Side-chain substitutions in a nanobody against a DUF3562 protein

The target is a DUF3562 domain-containing protein from Mycolicibacterium.

Target sequence: MTPTSEQRMIEQLLERLVATHPSVPSERVAEVVHAIHAQFDERPLREYVPLFVERSAKRELSQLSAVDA

Starting nanobody, numbered sequentially along the chain: EVQLVESGGGVVQPGGSLRLSCAASGFTFSDYDMHWVRQAPGKGPEWVSSISDDGRYTLYADSVKGRFTISRDNSKNTLYLQMNSLRPEDTALYYCARTSPDYYEDPEDLGAFDYSSQGTLVTVSS

Structure prediction before any mutation:
Amino acid sequence: MTPTSEQRMIEQLLERLVATHPSVPSERVAEVVHAIHAQFDERPLREYVPLFVERSAKRELSQLSAVDA
Amino acid sequence: EVQLVESGGGVVQPGGSLRLSCAASGFTFSDYDMHWVRQAPGKGPEWVSSISDDGRYTLYADSVKGRFTISRDNSKNTLYLQMNSLRPEDTALYYCARTSPDYYEDPEDLGAFDYSSQGTLVTVSS
């Protein structure tokens, strides 16, 4: 995993999360994603980071939008 | 009830290939990240691979990277592991596992799984 590849994956998941949570302002979605992403800064195994960020962000954004599961 | 039923194990020579399948029922398969875990004789369980709920992210342990391919078909509720260039050290009982949608843990910890299958034996021997 390169830093450029990780950054691209984070940008792609952000676009998807904005599109799938229209009731949440896009700036708020970005704040959630970047805050979660920063929590993994010290993880040595970078390949898991985009998966964990997306799963954690989906959970948090679903709580914000009160979407039925 | 939640069920995960795997198949495709067997005996194969080094350098050979196998494809494992894991059929899911009793839950909305497309809502869950899915994983493969293996346990070699006399060893603890080892995470092998993960795939996100929509199939966009695939992850592999270093020991299998470039040789194994995880995939899923959400229309068939089925998870797959294509194993190529098999080696004797790949010999293990292989399980599929699910992560809870309400609770998300690091799959490498192996404690994030709320359901797993019984396992299918893969033996790589000449």

All structures here are computed, and effects on binding are predicted by scoring them rather than measured.

1. The first candidate combines Asp53→Val in the nanobody's second binding loop (CDR2) with Tyr104→Trp and Pro107→Met in its third (CDR3). The starting design, our initial reference, has no reliable placement on the target, so the old contacts are unknown. The predicted effect is negative. This more hydrophobic variant cannot be placed reliably either, and no single substitution can be blamed.

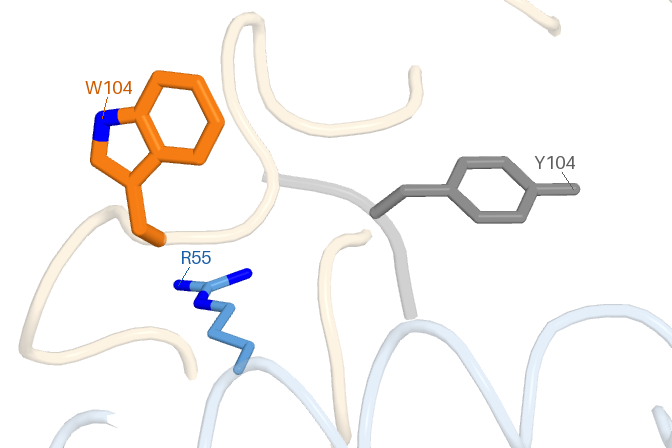
Tyr104→Trp near target Arg55, with the old binder laid onto the new pose; the old side chain is gray, the new one orange and target residues blue. Throughout, dashed lines are the polar contacts of just the one model drawn; some don't hold up in repeat predictions, and the text doesn't count them.

2. Arg56→Tyr exchanges a positive CDR2 side chain, whose partners are unknown, for a neutral aromatic one. Predicted affinity is about the same. The binding geometry remains uncertain, and the reference keeps its arginine.

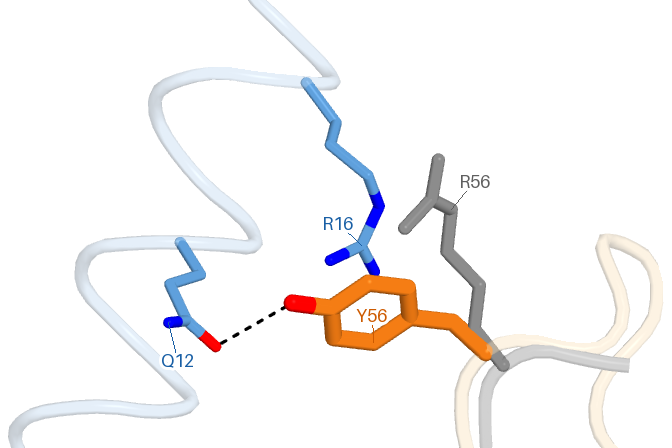
Arg56→Tyr with target Gln12 and Arg16.

3. Asp54→Glu lengthens an acidic CDR2 residue, again with no established contacts, by one methylene group. By the score, the candidate is roughly equivalent to the reference. This conservative change yields no trustworthy pose and is not retained.

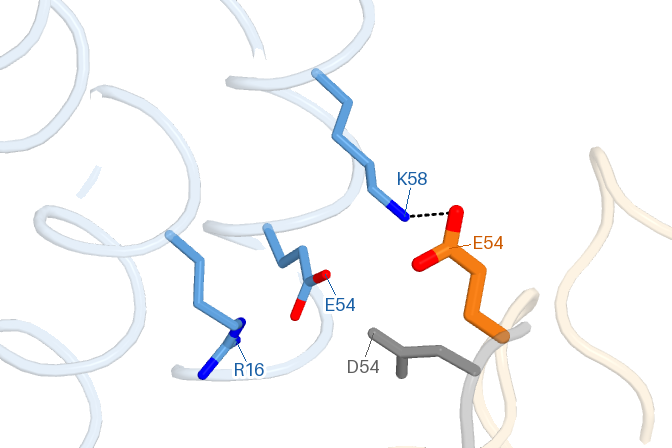
Asp54→Glu with target Arg16, Glu54 and Lys58.

4. Ser52→Tyr adds bulk to CDR2, while Tyr103→Phe and Glu108→Gln remove a hydroxyl and a charge from CDR3. None of the old residues has an assignable partner. Predicted affinity is lower. With both poses uncertain, there are no contacts to explain why.

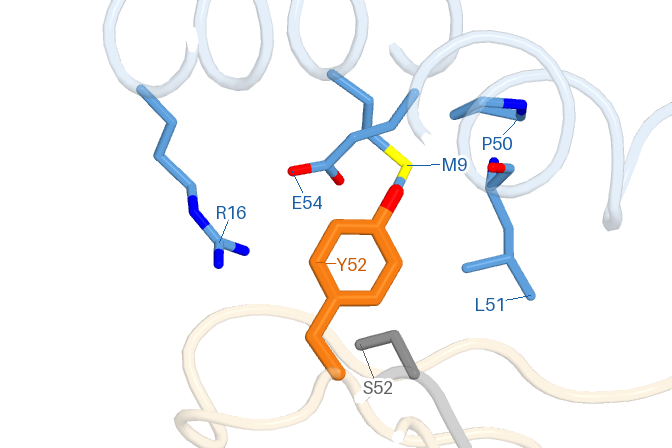
Ser52→Tyr with target Met9, Arg16, Pro50, Leu51 and Glu54.

5. In the first binding loop (CDR1), Asp33→Tyr puts a large ring in place of a small acid of unknown contacts. The candidate is inferior by the score. Its placement is also unresolved, so the cause is unclear, and the starting design remains the reference.

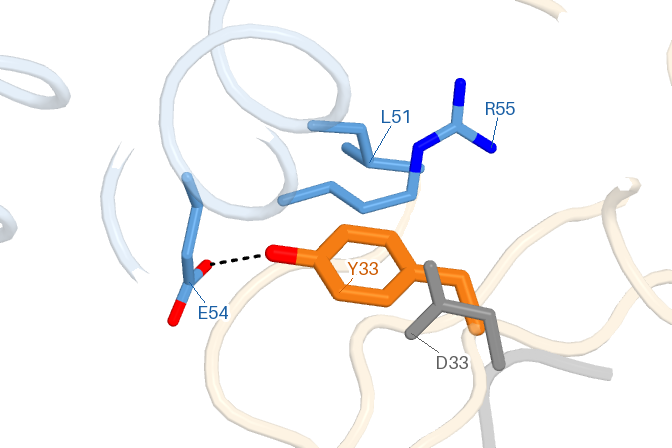
Asp33→Tyr with target Leu51, Glu54 and Arg55.

6. Arg56→Tyr returns, together with Leu59→Tyr just beyond CDR2 and Tyr103→Ser in CDR3. What the old residues touched is undefined. The modelled interface improves, and this candidate becomes the reference. Contacts can now be read: Tyr56 lies against target Arg16, Tyr59 meets target Glu47, Tyr48 and Leu51, and Ser103 makes a backbone hydrogen bond to target Arg55. The tyrosines plausibly suit a surface that mixes polar and nonpolar groups, while serine may let CDR3 approach more closely. Since Arg56→Tyr alone was neutral, at least one of its companions appears necessary.

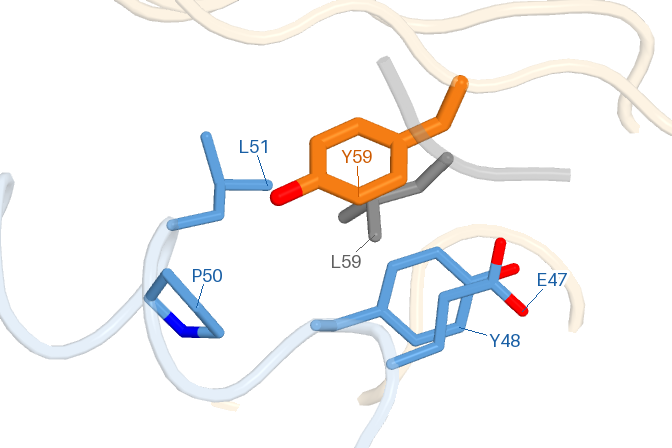
Leu59→Tyr with target Glu47, Tyr48, Pro50 and Leu51.

7. Pro107→Met, this time alone, replaces a CDR3 proline resting against target Tyr48. The modelled interface deteriorates. The nanobody no longer has a dependable pose. Proline both restricts the backbone and fits well against aromatic rings, and flexible methionine may fail in either role.

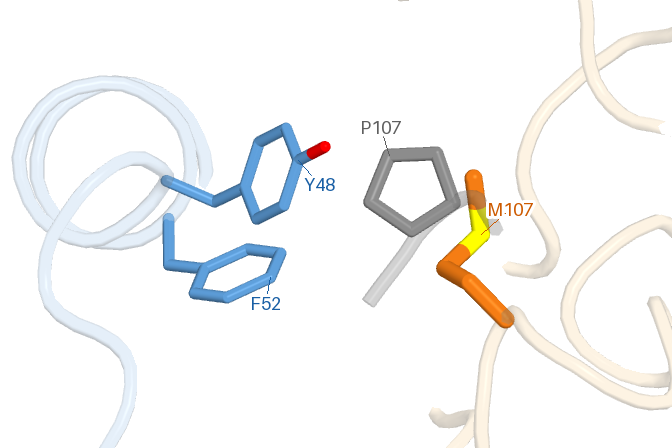
Pro107→Met with target Tyr48 and Phe52, the variant laid onto the earlier design's pose.

8. Asp53→Trp removes a CDR2 acid that touches and forms a salt bridge with target Lys58, but also lies near the like-charged target Glu54. The predicted effect is about neutral, and the reference stands. Tryptophan packs against both residues and hydrogen-bonds to Glu54. Meanwhile, binder Asp31 gains a salt bridge to Lys58 and binder Asp54 loses one. The gains and losses appear to cancel.

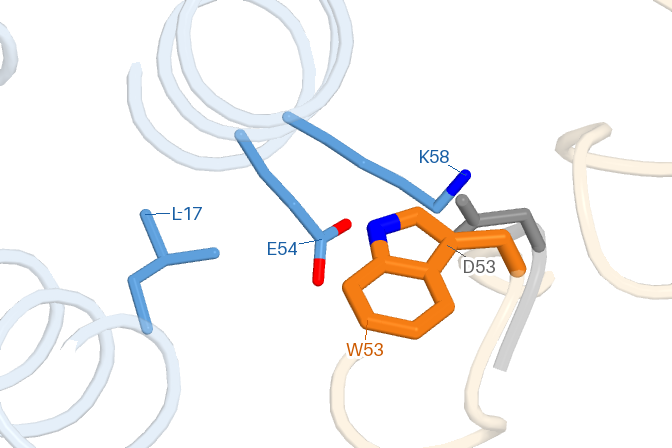
Asp53→Trp with target Leu17, Glu54 and Lys58.

9. Ser52→Asp introduces a charge where CDR2 only grazes target Leu51 and Glu54. Predicted affinity is higher, and the substitution is carried forward. Asp52 now presses against target Glu54, bringing two negative charges together. Closer packing may outweigh the repulsion, but the contacts do not fully explain the gain.

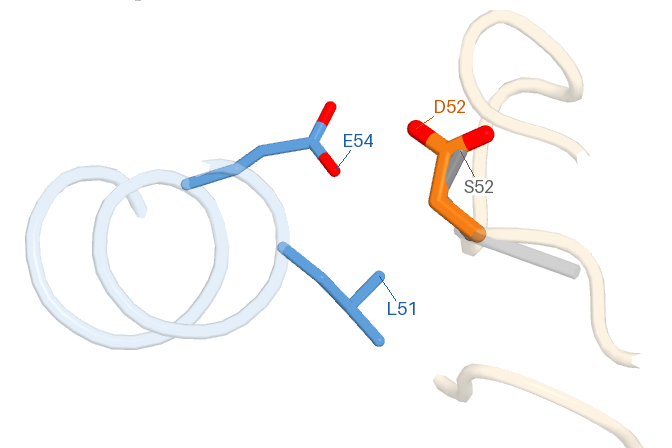
Ser52→Asp with target Leu51 and Glu54.

10. Asp33→Ile in CDR1 is combined with Ser103→Asp and Glu105→Trp in CDR3. In the reference, Asp33 contacts target Leu51, sits near Glu54 and forms a salt bridge with Arg55. Ser103 has its backbone hydrogen bond to the same arginine, and Glu105 lightly brushes target Arg43 and Phe52. The predicted effect is strongly negative, and no reliable pose remains. Isoleucine cannot form the salt bridge, which is one possible cause, but the other substitutions may matter as much.

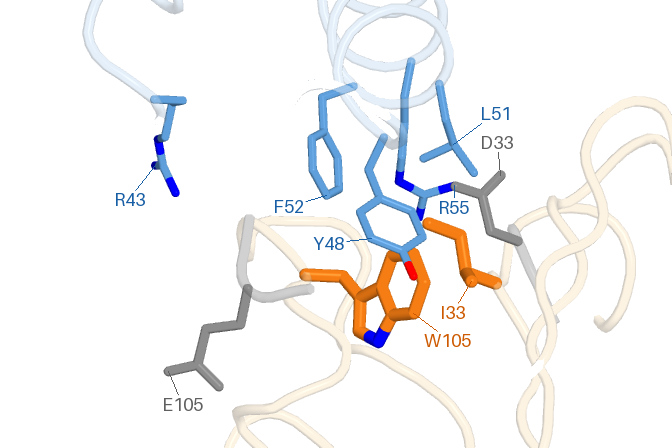
Asp33→Ile and Glu105→Trp with target Arg43, Tyr48, Leu51, Phe52 and Arg55.

11. Asp54→Glu recurs, now where the binder's aspartate pairs with target Lys58 and lies close to target Glu54. Predicted affinity is essentially unchanged, so aspartate stays. The longer acid preserves both the salt bridge and the like-charge approach. Elsewhere, binder Tyr57 gains a hydrogen bond to target Arg16, and binder Asp53 loses its packing against Lys58. The flexible lysine can probably accommodate either length.

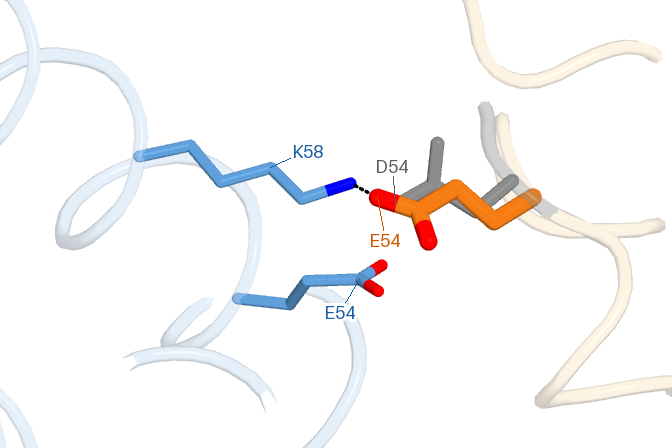
Asp54→Glu with target Glu54 and Lys58.

12. Thr99→Ile replaces a hydroxyl with an ethyl group at the base of CDR3, where threonine has only marginal contact with target Arg55. The candidate is far inferior by the score, and its placement becomes uncertain. So small a contact hardly accounts for the loss. Threonine may instead support the loop's shape in a way that the larger, nonpolar isoleucine cannot.

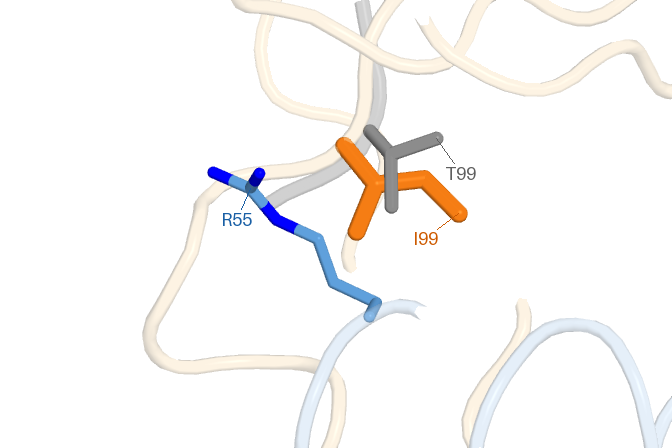
Thr99→Ile with target Arg55.

13. Tyr57→Phe in CDR2 accompanies Ser103→Asp and Glu108→Tyr in CDR3. Tyr57 lies against target Met9, Pro50, Leu51 and Glu54, Ser103 has its backbone bond to target Arg55, and Glu108 packs against and hydrogen-bonds to target Tyr48. The modelled interface deteriorates. In a shifted pose, Phe57 moves to target Gln12, Leu13 and Arg16, and Asp103 scarcely reaches Arg55. Tyr108 contacts target Arg43, Leu45 and Tyr48 and hydrogen-bonds to the Leu45 backbone. Binder Trp47 and Ser50 gain packing, Asp52 and Asp53 lose some, and Asp52 pairs with target Lys58. The new contacts apparently fail to repay those displaced, although the three effects cannot be separated.

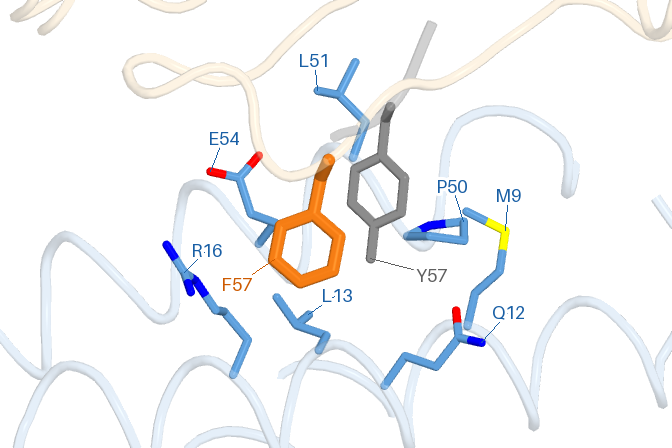
Tyr57→Phe with target Met9, Gln12, Leu13, Arg16, Pro50, Leu51 and Glu54.

14. Tyr56→Arg restores the original CDR2 residue where the ring rests against target Arg16. Predicted affinity is lower, and tyrosine is kept. Arg56 still contacts Arg16, but now sets one positive charge beside another. This repulsion probably contributes to the loss, which occurs despite new hydrogen bonds from binder Tyr57 to target Arg16 and Glu54, and from binder Tyr104 to target Arg59. Comparison with candidate 2 shows that the value of Tyr56 depends on the rest of the binder.

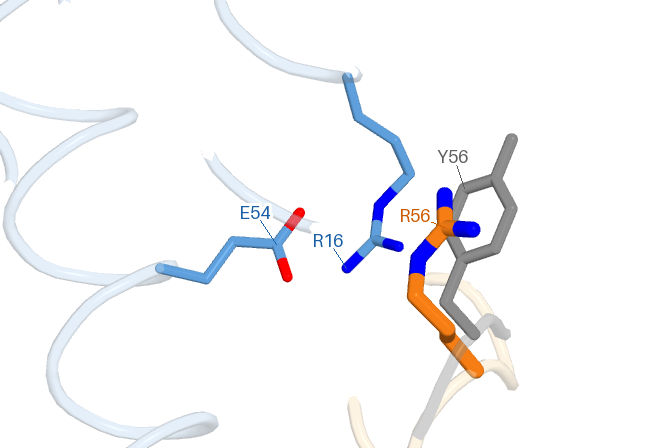
Tyr56→Arg with target Arg16 and Glu54.

15. Ser100→Asp adds an acid to CDR3 at a position in only glancing contact with target Arg55. The predicted effect is positive, making this the new reference. Aspartate has equally little contact with the arginine, so direct interactions do not explain the result. Longer-range attraction to target Arg55 and Arg59, or an effect on loop shape, is possible.

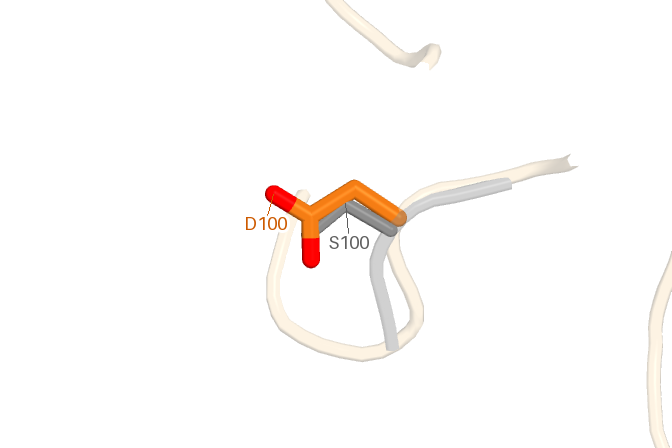
Ser100→Asp, with no target residue close enough to be drawn.

16. Tyr59→Lys replaces the ring beside CDR2 that lies against target Glu47, Tyr48 and Leu51. The modelled interface deteriorates sharply, leaving no dependable pose. Although lysine could in principle pair with Glu47, its slender, charged chain is probably a poor replacement for a broad ring against Tyr48 and Leu51.

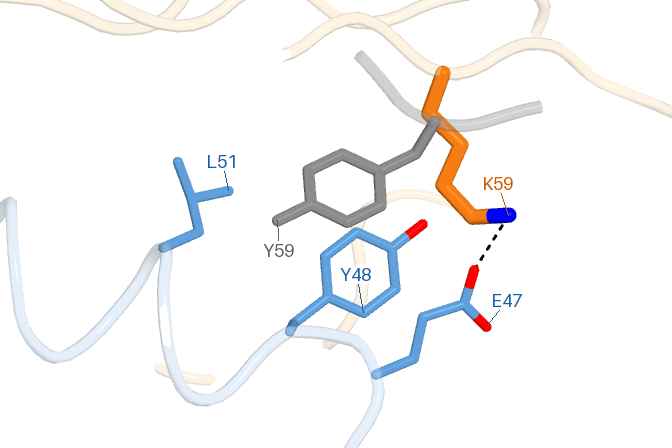
Tyr59→Lys with target Glu47, Tyr48 and Leu51.

17. Asp106→Trp replaces a CDR3 acid that forms a salt bridge with target Arg43 and nestles against target Leu45 and Tyr48. Predicted affinity is much lower, and the reference is retained. The variant cannot be positioned reliably. Loss of the charge pair, crowding by the large indole ring, or both may be responsible.

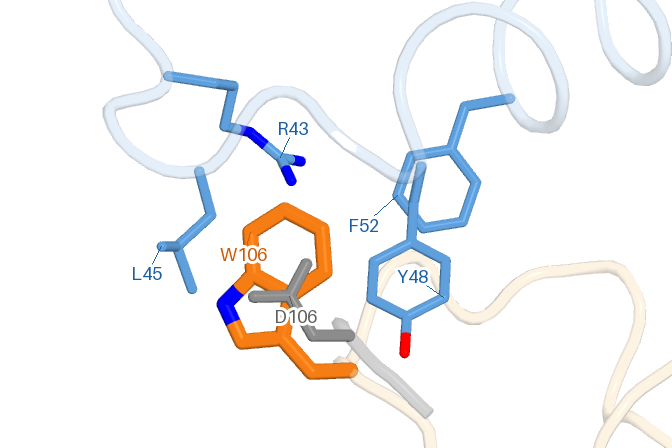
Asp106→Trp with target Arg43, Leu45, Tyr48 and Phe52.

The best design overall is candidate 15, which carries Ser52→Asp, Arg56→Tyr, Leu59→Tyr, Ser100→Asp and Tyr103→Ser. It is far superior to the start by the score, although its interface is predicted with only moderate confidence.

Final sequence: EVQLVESGGGVVQPGGSLRLSCAASGFTFSDYDMHWVRQAPGKGPEWVSSIDDDGYYTYYADSVKGRFTISRDNSKNTLYLQMNSLRPEDTALYYCARTDPDSYEDPEDLGAFDYSSQGTLVTVSS

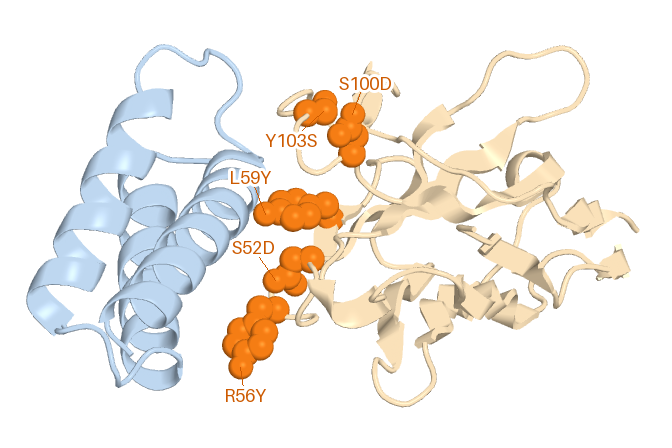
The whole final complex, with the target pale blue, the binder pale orange and side chains that differ from the start as orange spheres.

The predictions favor a binder that covers the target's Tyr48, Pro50, Leu51 and Phe52 with rings. Binder Tyr57, Tyr59, Tyr104 and Pro107 provide this packing, and Glu108 adds a hydrogen bond to Tyr48. Single substitutions support the importance of Tyr59 and Pro107, whereas the case for the others rests mainly on modelled contacts. At binder position 56, facing target Arg16, tyrosine is preferred to arginine.

Around this patch, the predictions favor acids opposite the target's basic residues: binder Asp33 with Arg55, Asp53 and Asp54 with Lys58, Asp102 with Arg59, and Asp106 with Arg43. The region facing Lys58 is tolerant, accepting tryptophan at 53 or glutamate at 54 without clear gain. Binder Pro101 and Ser103 add backbone hydrogen bonds to target Arg55, and aspartate is preferred to serine at binder positions 52 and 100 for less evident reasons.

The changes to avoid in the binder, by these predictions, are a positive side chain at 56 or 59 and larger hydrophobic replacements for Thr99, Asp106 or Pro107.